# Fitting a nanobody to the repressor PuuR

A tyrosine sits in a helix of PuuR, a DNA-binding transcriptional repressor from Eubacteriales, and it is the only aromatic residue in the site we examine. What should a nanobody offer such a surface?

Target: MIGKTLRDLRRKKGLSLRRLARETDLSHGFICDIEHGRCKPSIATLIVLANYFEVKPEFFLNTTVVNSDHKPELTGTDGQ

Starting nanobody: QVQLQESGGGLEQAGDSLRLSCAASGLTSSNYRMGWFRQAPGKEREFVAYIRWSLGSTYYTNSVKGRFTISRDNAKNTVYLQMNSLKPEDTAVYYCARQNVRYPPTAEEYWDYWGQGTQVTVSS

Structure prediction before any mutation:
């Protein structure tokens, strides 16, 4: 889920919704809607967020697909 | 209007240290990366290091990891590049640059403000 991945990245960095909105030039409400699953971000929006968090864009699509309870392995292996 | 001015370049011997400075003016927000690129004679400009202004996190190209340190002074709006264990291959014009954090961090075409450059020469 893109919204859960975004929230997890934001919380890991200790960022409020307000600070993330300010630093990405996205609206506070829009980020909140993405996190709660009320809207799907465009590819362009995902790229902005990926650049901000310094992850590859496919991170938002593949990060919840992990081996069992294996701690480190992310399986976004289809070329990204 | 953003303006960047590098200083601190010079002639050094291999193994020596040098610190570059980049004074920034006209910055109106904290949502940017400041960074250093370098261009050796006859080569393309390459990424060296960046720092996230608001978060303080850093990133380095592989050839300088462990030798160079990028840092900032918020009060002076200044970015530093401490270059230790200099090698002849570090010889280049070093450019300070700025980028909005919305853009790919190491792709030089997305860095929109640049200084004039400062020469670093390392003799063997």
């Amino acid at each position: 889920m893109i919204g859960k991945t975004l929230r997890d990245l934001r919380r890991k960095k200790g960022l409020s919704l307000r600070r993330l909105a300010r630093e990405t030039d996205l609206s506070h409400g829009f980020i909140c809607d993405i996190e709660h699953g009320r809207c799907k971000p465009s590819i362009a929006t995902l790229i902005v967020l990926a650049n901000y968090f310094e992850v590859k864009p496919e991170f938002f699509l593949n990060t919840t697909v992990v081996n069992s309870d294996h701690k480190p392995e992310l399986t976004g292996t289809d070329g990204q | 209007q953003v303006q960047l001015q590098e200083s601190g370049g010079g002639l050094e011997q291999a193994g020596d240290s040098l610190r570059l400075s980049c004074a920034a003016s006209g910055l109106t927000s904290s949502n940017y990366r400041m960074g250093w690129f370098r261009q050796a004679p006859g080569k393309e400009r390459e990424f060296v290091a960046y720092i996230r202004w608001s978060l303080g996190s850093t990133y380095y190209t592989n050839s300088v990891k462990g030798r160079f340190t990028i840092s900032r002074d918020n009060a002076k709006n200044t970015v530093y590049l401490q270059m230790n264990s200099l090698k002849p291959e570090d010889t280049a014009v070093y450019y300070c640059a700025r980028q909005n954090v919305r853009y790919p961090p190491t792709a030089e075409e997305y860095w929109d403000y640049w200084g004039q450059g400062t020469q670093v020469t390392v003799s063997s």

Every structure here is a model, and every verdict on binding is computed from it, not measured. Numbering runs sequentially along each chain, without an antibody scheme. Mutations are always in the binder, and each mutant is built on the working design, the best so far. We begin with the starting nanobody, which the model cannot place reliably.

## The binder's CDR loops

Problem: Can N31H/L55I/S57Y, in CDR1 and CDR2, out-bind the working design?

Solution: No, it is predicted to fall short. It adds two rings and rebranches a leucine, but with neither design reliably placed, contacts cannot tell us why.

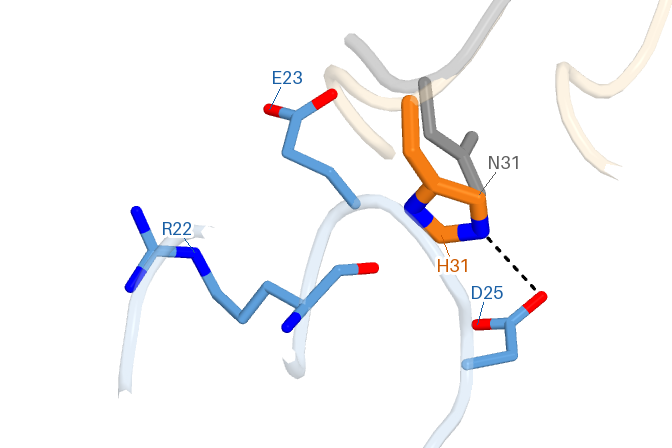
N31H near target Arg22, Glu23 and Asp25, with the old side chain gray, the new one orange and target residues blue. Throughout, dashed lines are the polar contacts of just the one model drawn; the description keeps to bonds found in a majority of the models.

Problem: Is S54D/R102H, in CDR2 and CDR3, likely to harm binding?

Solution: Yes, it is likely harmful. The loops become more negative, though the position on the target remains too uncertain to blame charge.

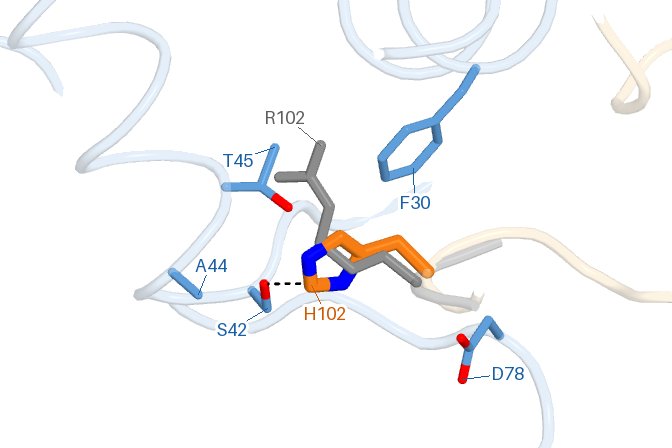
R102H near target Phe30, Ser42 and Thr45, with the old binder overlaid on the new pose.

Problem: Does R52K/Y103S bring about stronger binding?

Solution: No, predicted binding weakens. CDR2 keeps its positive charge and CDR3 loses a ring, with no dependable interface to interpret.

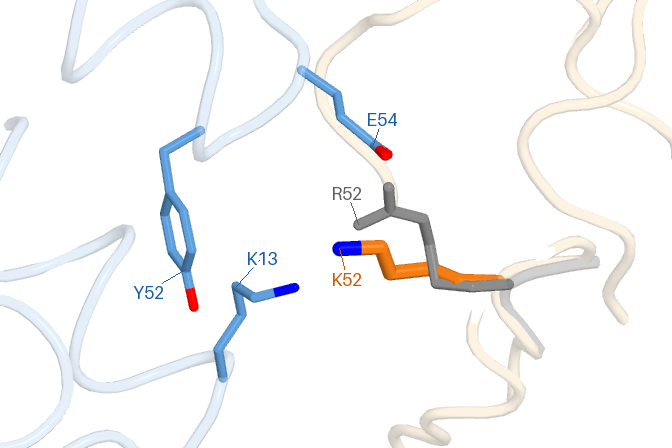
R52K near target Lys13, Tyr52 and Glu54, with the old binder overlaid on the new pose.

Problem: How does S54G/R102Y/P105F change affinity?

Solution: It probably lowers it. A more flexible CDR2 and a more aromatic CDR3 leave the placement unresolved. We still hold the starting sequence.

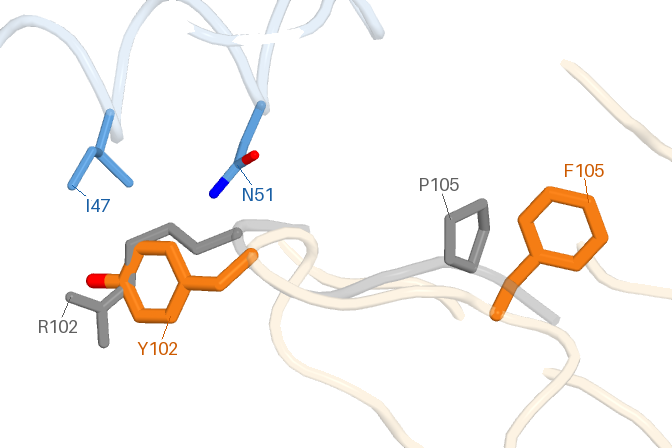
R102Y/P105F near target Ile47 and Asn51, with the old binder overlaid on the new pose.

## CDR2 and its surroundings

Problem: Is it true that M34I/S57T would leave binding unaffected?

Solution: No, predicted binding rises, and this becomes the working design. The binder now settles into a credible pose, yet neither Ile34 in CDR1 nor Thr57 in CDR2 touches the target consistently. Both are beta-branched and might steady the loops, but we cannot credit either alone.

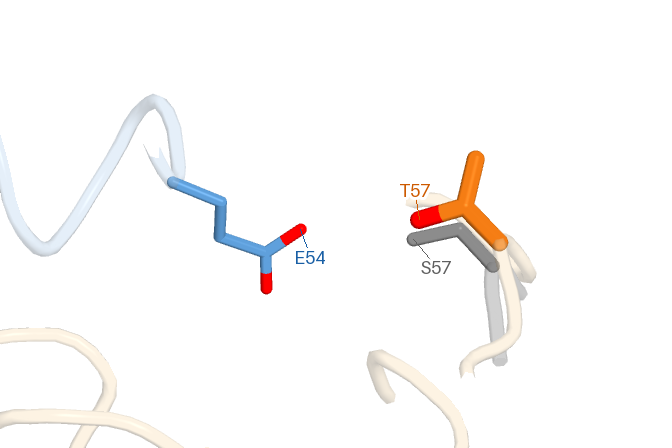
S57T near target Glu54.

Problem: Can R52M out-bind the working design?

Solution: Yes, by prediction it can, so we keep it. The binder's Arg52 forms a salt bridge with target Glu54 and a hydrogen bond to the backbone of target Tyr52. Methionine gives these up and rests against that tyrosine. The pose shifts: binder Ser54 gains a hydrogen bond to target Arg19, and binder Leu55 meets target Lys13 and Leu15. A flexible, nonpolar side chain seems to let the whole loop seat better, which can outweigh a salt bridge.

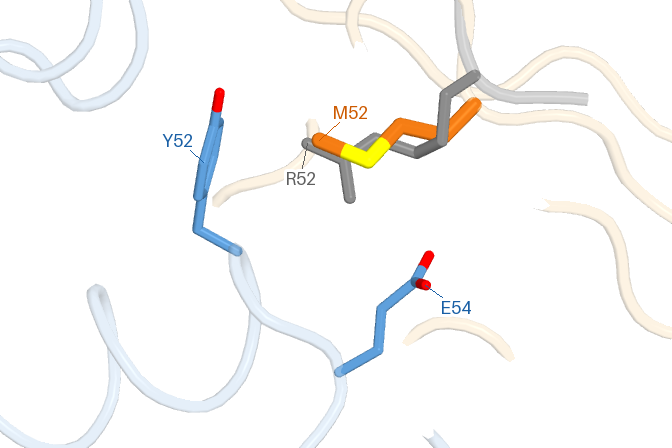
R52M near target Tyr52 and Glu54.

Problem: Is S30P/S54G/L55K likely to harm binding?

Solution: Yes, it is likely very harmful, and the model loses its hold on the pose. Beforehand, binder Ser30 hydrogen-bonds to target Glu23, Ser54 to Arg19 and Glu23, and Leu55 nestles against target Lys13, Leu15 and Tyr52. Removing the hydroxyls and placing a positive charge beside Lys13 could each contribute.

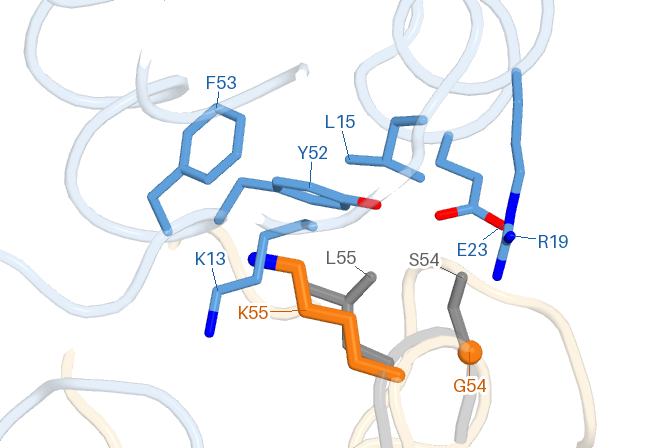
S54G/L55K near target Lys13, Leu15, Arg19, Glu23 and Tyr52, overlaid on the earlier pose.

## CDR3 and the neighboring loops

Problem: Does Y103N/E108I/Y110F, all in CDR3, bring about stronger binding?

Solution: Yes, stronger binding is predicted, and all three carry forward. Binder residue 103 only grazes target Asn51, before and after, while 108 and 110 make no lasting contact. The contacts do not explain this gain.

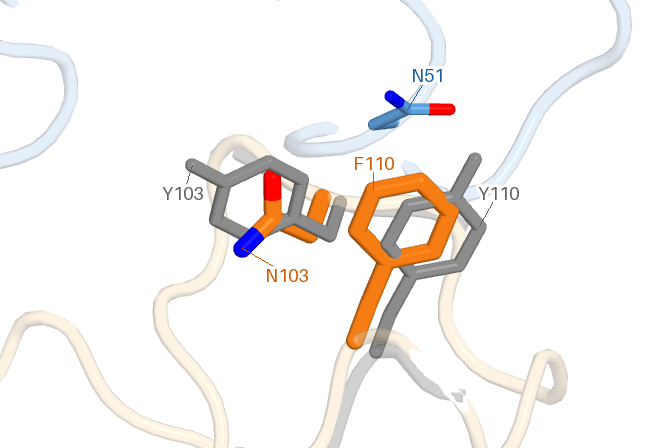
Y103N/Y110F near target Asn51.

Problem: How does L55I change affinity?

Solution: It probably lowers it. The binder's leucine reaches target Lys13, Leu15 and Tyr52, whereas isoleucine keeps only Lys13. The pose moves, and binder Ser54 loses a hydrogen bond to target Arg19. The two side chains are isomers, so shape is the likely cause: branching nearer the backbone seems to fit this patch less well.

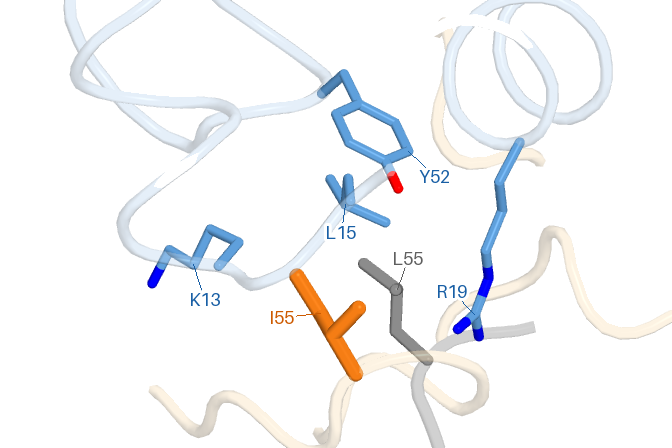
L55I near target Lys13, Leu15, Arg19 and Tyr52.

Problem: Is it true that R33K/Y50H/R102K would leave binding unaffected?

Solution: No, predicted binding drops sharply, and no trustworthy pose remains. In the working design, binder Arg33 forms a salt bridge with target Glu54 and a hydrogen bond to the Asn51 backbone. Binder Tyr50 also hydrogen-bonds to Glu54, and binder Arg102 to the backbone of target Thr24. Lysine keeps the charge without arginine's broad fan of donors, and histidine is shorter than tyrosine. These conservative-looking swaps may together undo the polar network.

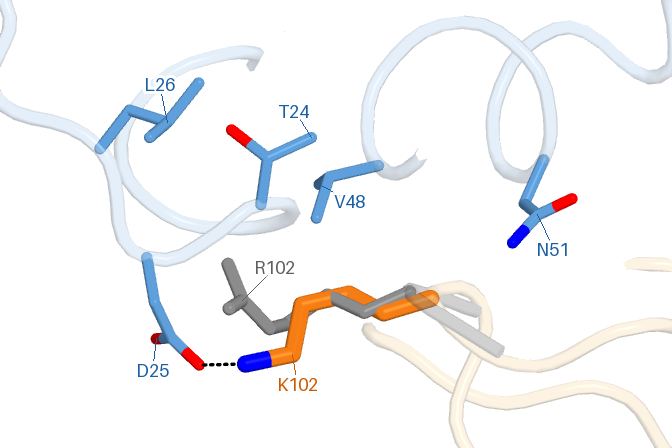
R102K near target Thr24, Asp25, Leu26, Val48 and Asn51.

Problem: Can S30P/W111Y out-bind the working design?

Solution: Yes, the model says it can, and we adopt both. Binder Pro30 merely brushes target Glu23, where serine makes a hydrogen bond, and neither residue at 111 in CDR3 engages the target steadily. Proline might stiffen CDR1, but the contacts offer no explanation. Its tolerance here suggests that S54G or L55K drives the earlier loss with S30P/S54G/L55K.

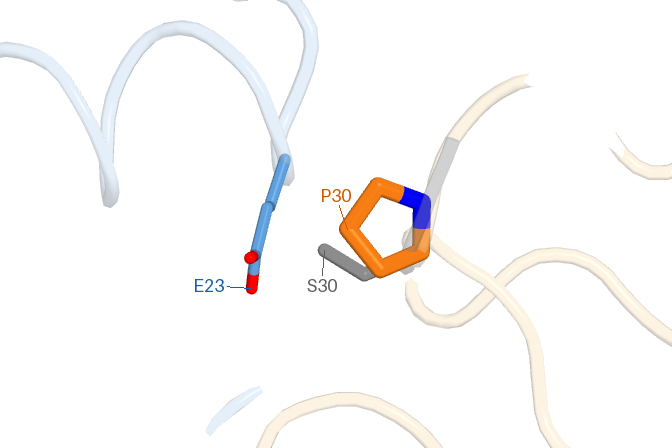
S30P near target Glu23, with the old binder overlaid on the new pose.

Problem: Is R102L likely to harm binding?

Solution: Yes, it is likely harmful. Like the binder's arginine, leucine lies against target Thr24 and Val48 and keeps a main-chain hydrogen bond to Asn51. However, it loses the Asp25 contact and the hydrogen bond to the Thr24 backbone, and binder Pro104 comes away from Asn51. Leucine apparently stands in for arginine's nonpolar stem but cannot replace its polar tip.

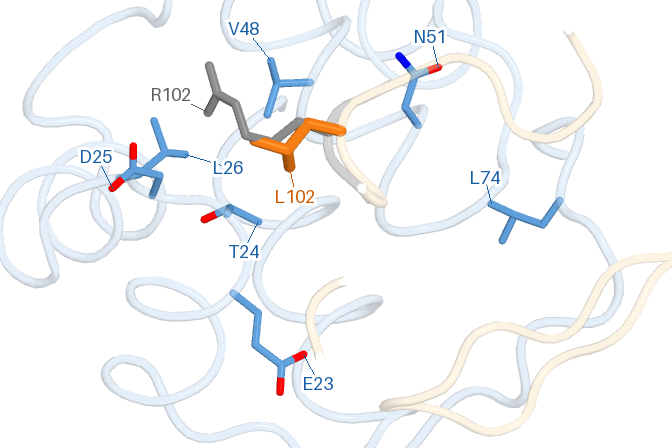
R102L near target Thr24, Asp25, Val48 and Asn51.

## Around the target's Tyr52 and Arg19

Problem: Does R33Q/L55E bring about stronger binding?

Solution: No, predicted binding weakens greatly, and the placement becomes unreliable. Glutamine cannot reproduce binder Arg33's salt bridge with target Glu54. Glutamate might seem a partner for target Lys13, but it puts a charge where binder Leu55 covers target Leu15 and Tyr52. Either change could be responsible.

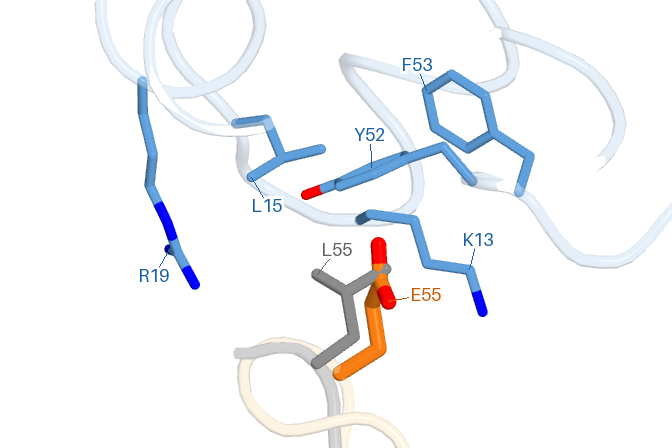
L55E near target Lys13, Leu15, Arg19 and Tyr52, overlaid on the earlier pose.

Problem: How does R33L/L55P change affinity?

Solution: It probably lowers it steeply, again without a clear pose. Leucine at binder position 33 has no polar group for target Glu54 or Asn51. Proline at 55 has less reach toward target Leu15 and Tyr52 and may bend CDR2. We cannot separate the two effects.

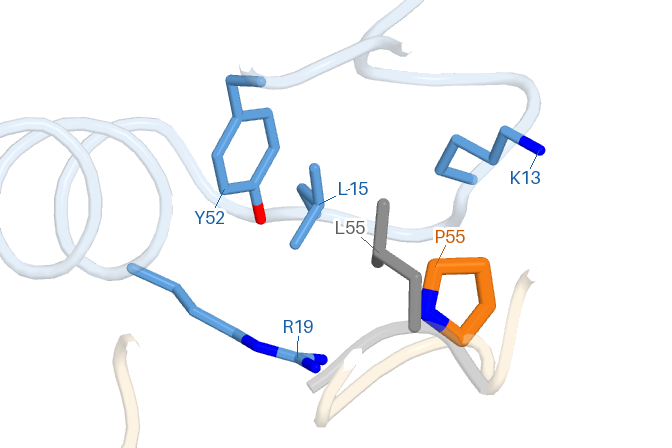
L55P near target Lys13, Leu15, Arg19 and Tyr52, overlaid on the earlier pose.

Problem: Is it true that S54V/V101Y would leave binding unaffected?

Solution: No, computed binding falls a long way, and the pose is in doubt. Valine lacks the hydroxyl that binder Ser54 offers target Arg19 and Glu23. Binder Val101, in CDR3, sits against target Tyr52 with a hydrogen bond between their backbones, a close approach that a large ring might obstruct.

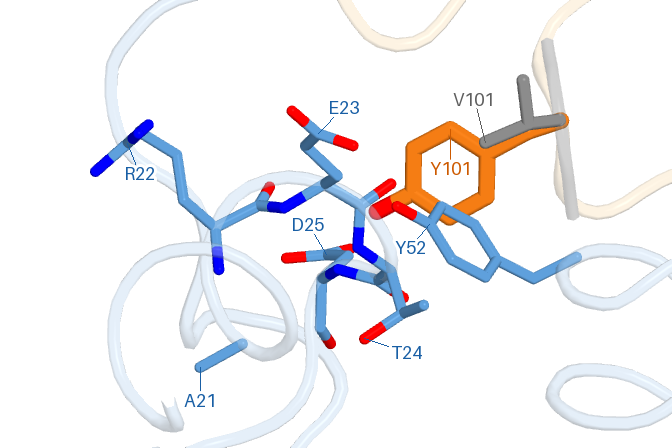
V101Y near target Glu23, Thr24 and Tyr52, overlaid on the earlier pose.

Problem: Can N31Y/L55F/N103Y out-bind the working design?

Solution: No, it is predicted to fall far short, with no convincing placement. Rings replace binder Asn31 against target Glu23, Leu55 on its nonpolar patch, and Asn103 at the edge of target Asn51. Crowding is plausible, although earlier working designs accommodate Tyr103.

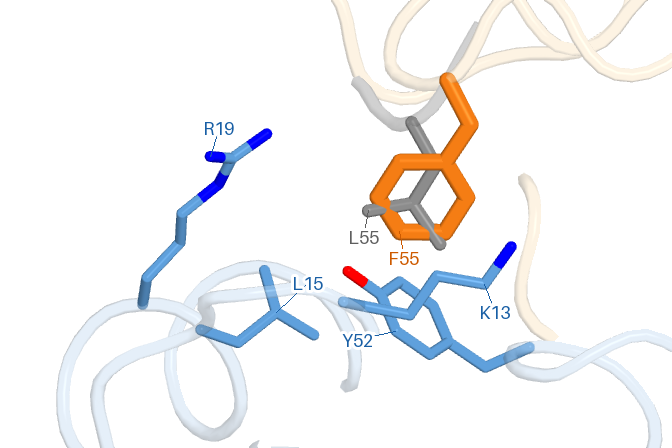
L55F near target Lys13, Leu15, Arg19 and Tyr52.

Problem: Is S54Y/N103Y likely to harm binding?

Solution: Yes, it is likely very harmful, and the model cannot settle on a pose. Tyrosine keeps a hydroxyl at binder position 54 but probably holds it too far out for serine's bonds to target Arg19 and Glu23. Since 103 scarcely meets the target, 54 is the stronger suspect, though it is not changed alone.

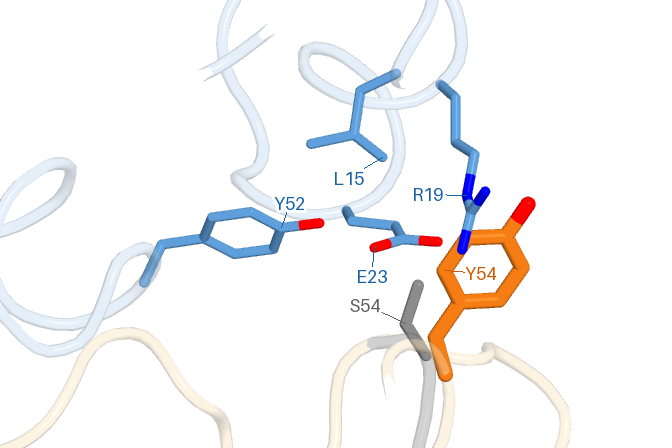
S54Y near target Leu15, Arg19, Glu23 and Tyr52, overlaid on the earlier pose.

## The whole interface

The best design is the S30P/W111Y mutant, which carries S30P/M34I/R52M/S57T/Y103N/E108I/Y110F/W111Y in all. It is predicted to bind far better than the start, with a confidently modeled interface.

Final nanobody: QVQLQESGGGLEQAGDSLRLSCAASGLTSPNYRIGWFRQAPGKEREFVAYIMWSLGTTYYTNSVKGRFTISRDNAKNTVYLQMNSLKPEDTAVYYCARQNVRNPPTAIEFYDYWGQGTQVTVSS

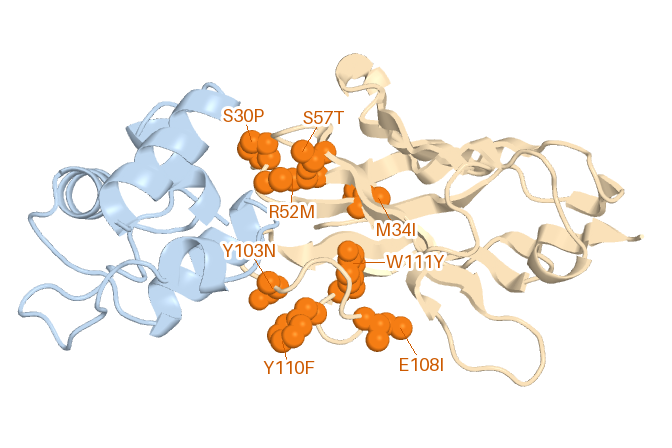
The final complex, with the target pale blue, the binder pale orange and side chains that differ from the start as orange spheres.

So what does PuuR want? The predictions favor nonpolar cover for its Tyr52, supplied by binder Met52, Leu55 and Val101. Methionine is preferred to arginine at 52, and leucine to isoleucine at 55, where it also reaches target Lys13 and Leu15.

Around that core, they favor well-placed polar groups. Target Glu54 takes a salt bridge from binder Arg33 and hydrogen bonds from Tyr50 and, in this final model, Thr57. The binder's small Ser54 links target Arg19 and Glu23, with binder Asn31 also resting on Glu23. Binder Arg102 spans target Thr24, Asp25 and Val48, and joins Arg33 and Pro104 in contacting target Asn51.

The predictions argue most directly against restoring arginine at binder position 52, rebranching Leu55 or trading Arg102 for leucine. With less certainty, since these mutations come in combinations, they also discourage replacing Arg33, Tyr50 or Ser54, putting a charge, proline or aromatic ring at 55, and enlarging Val101.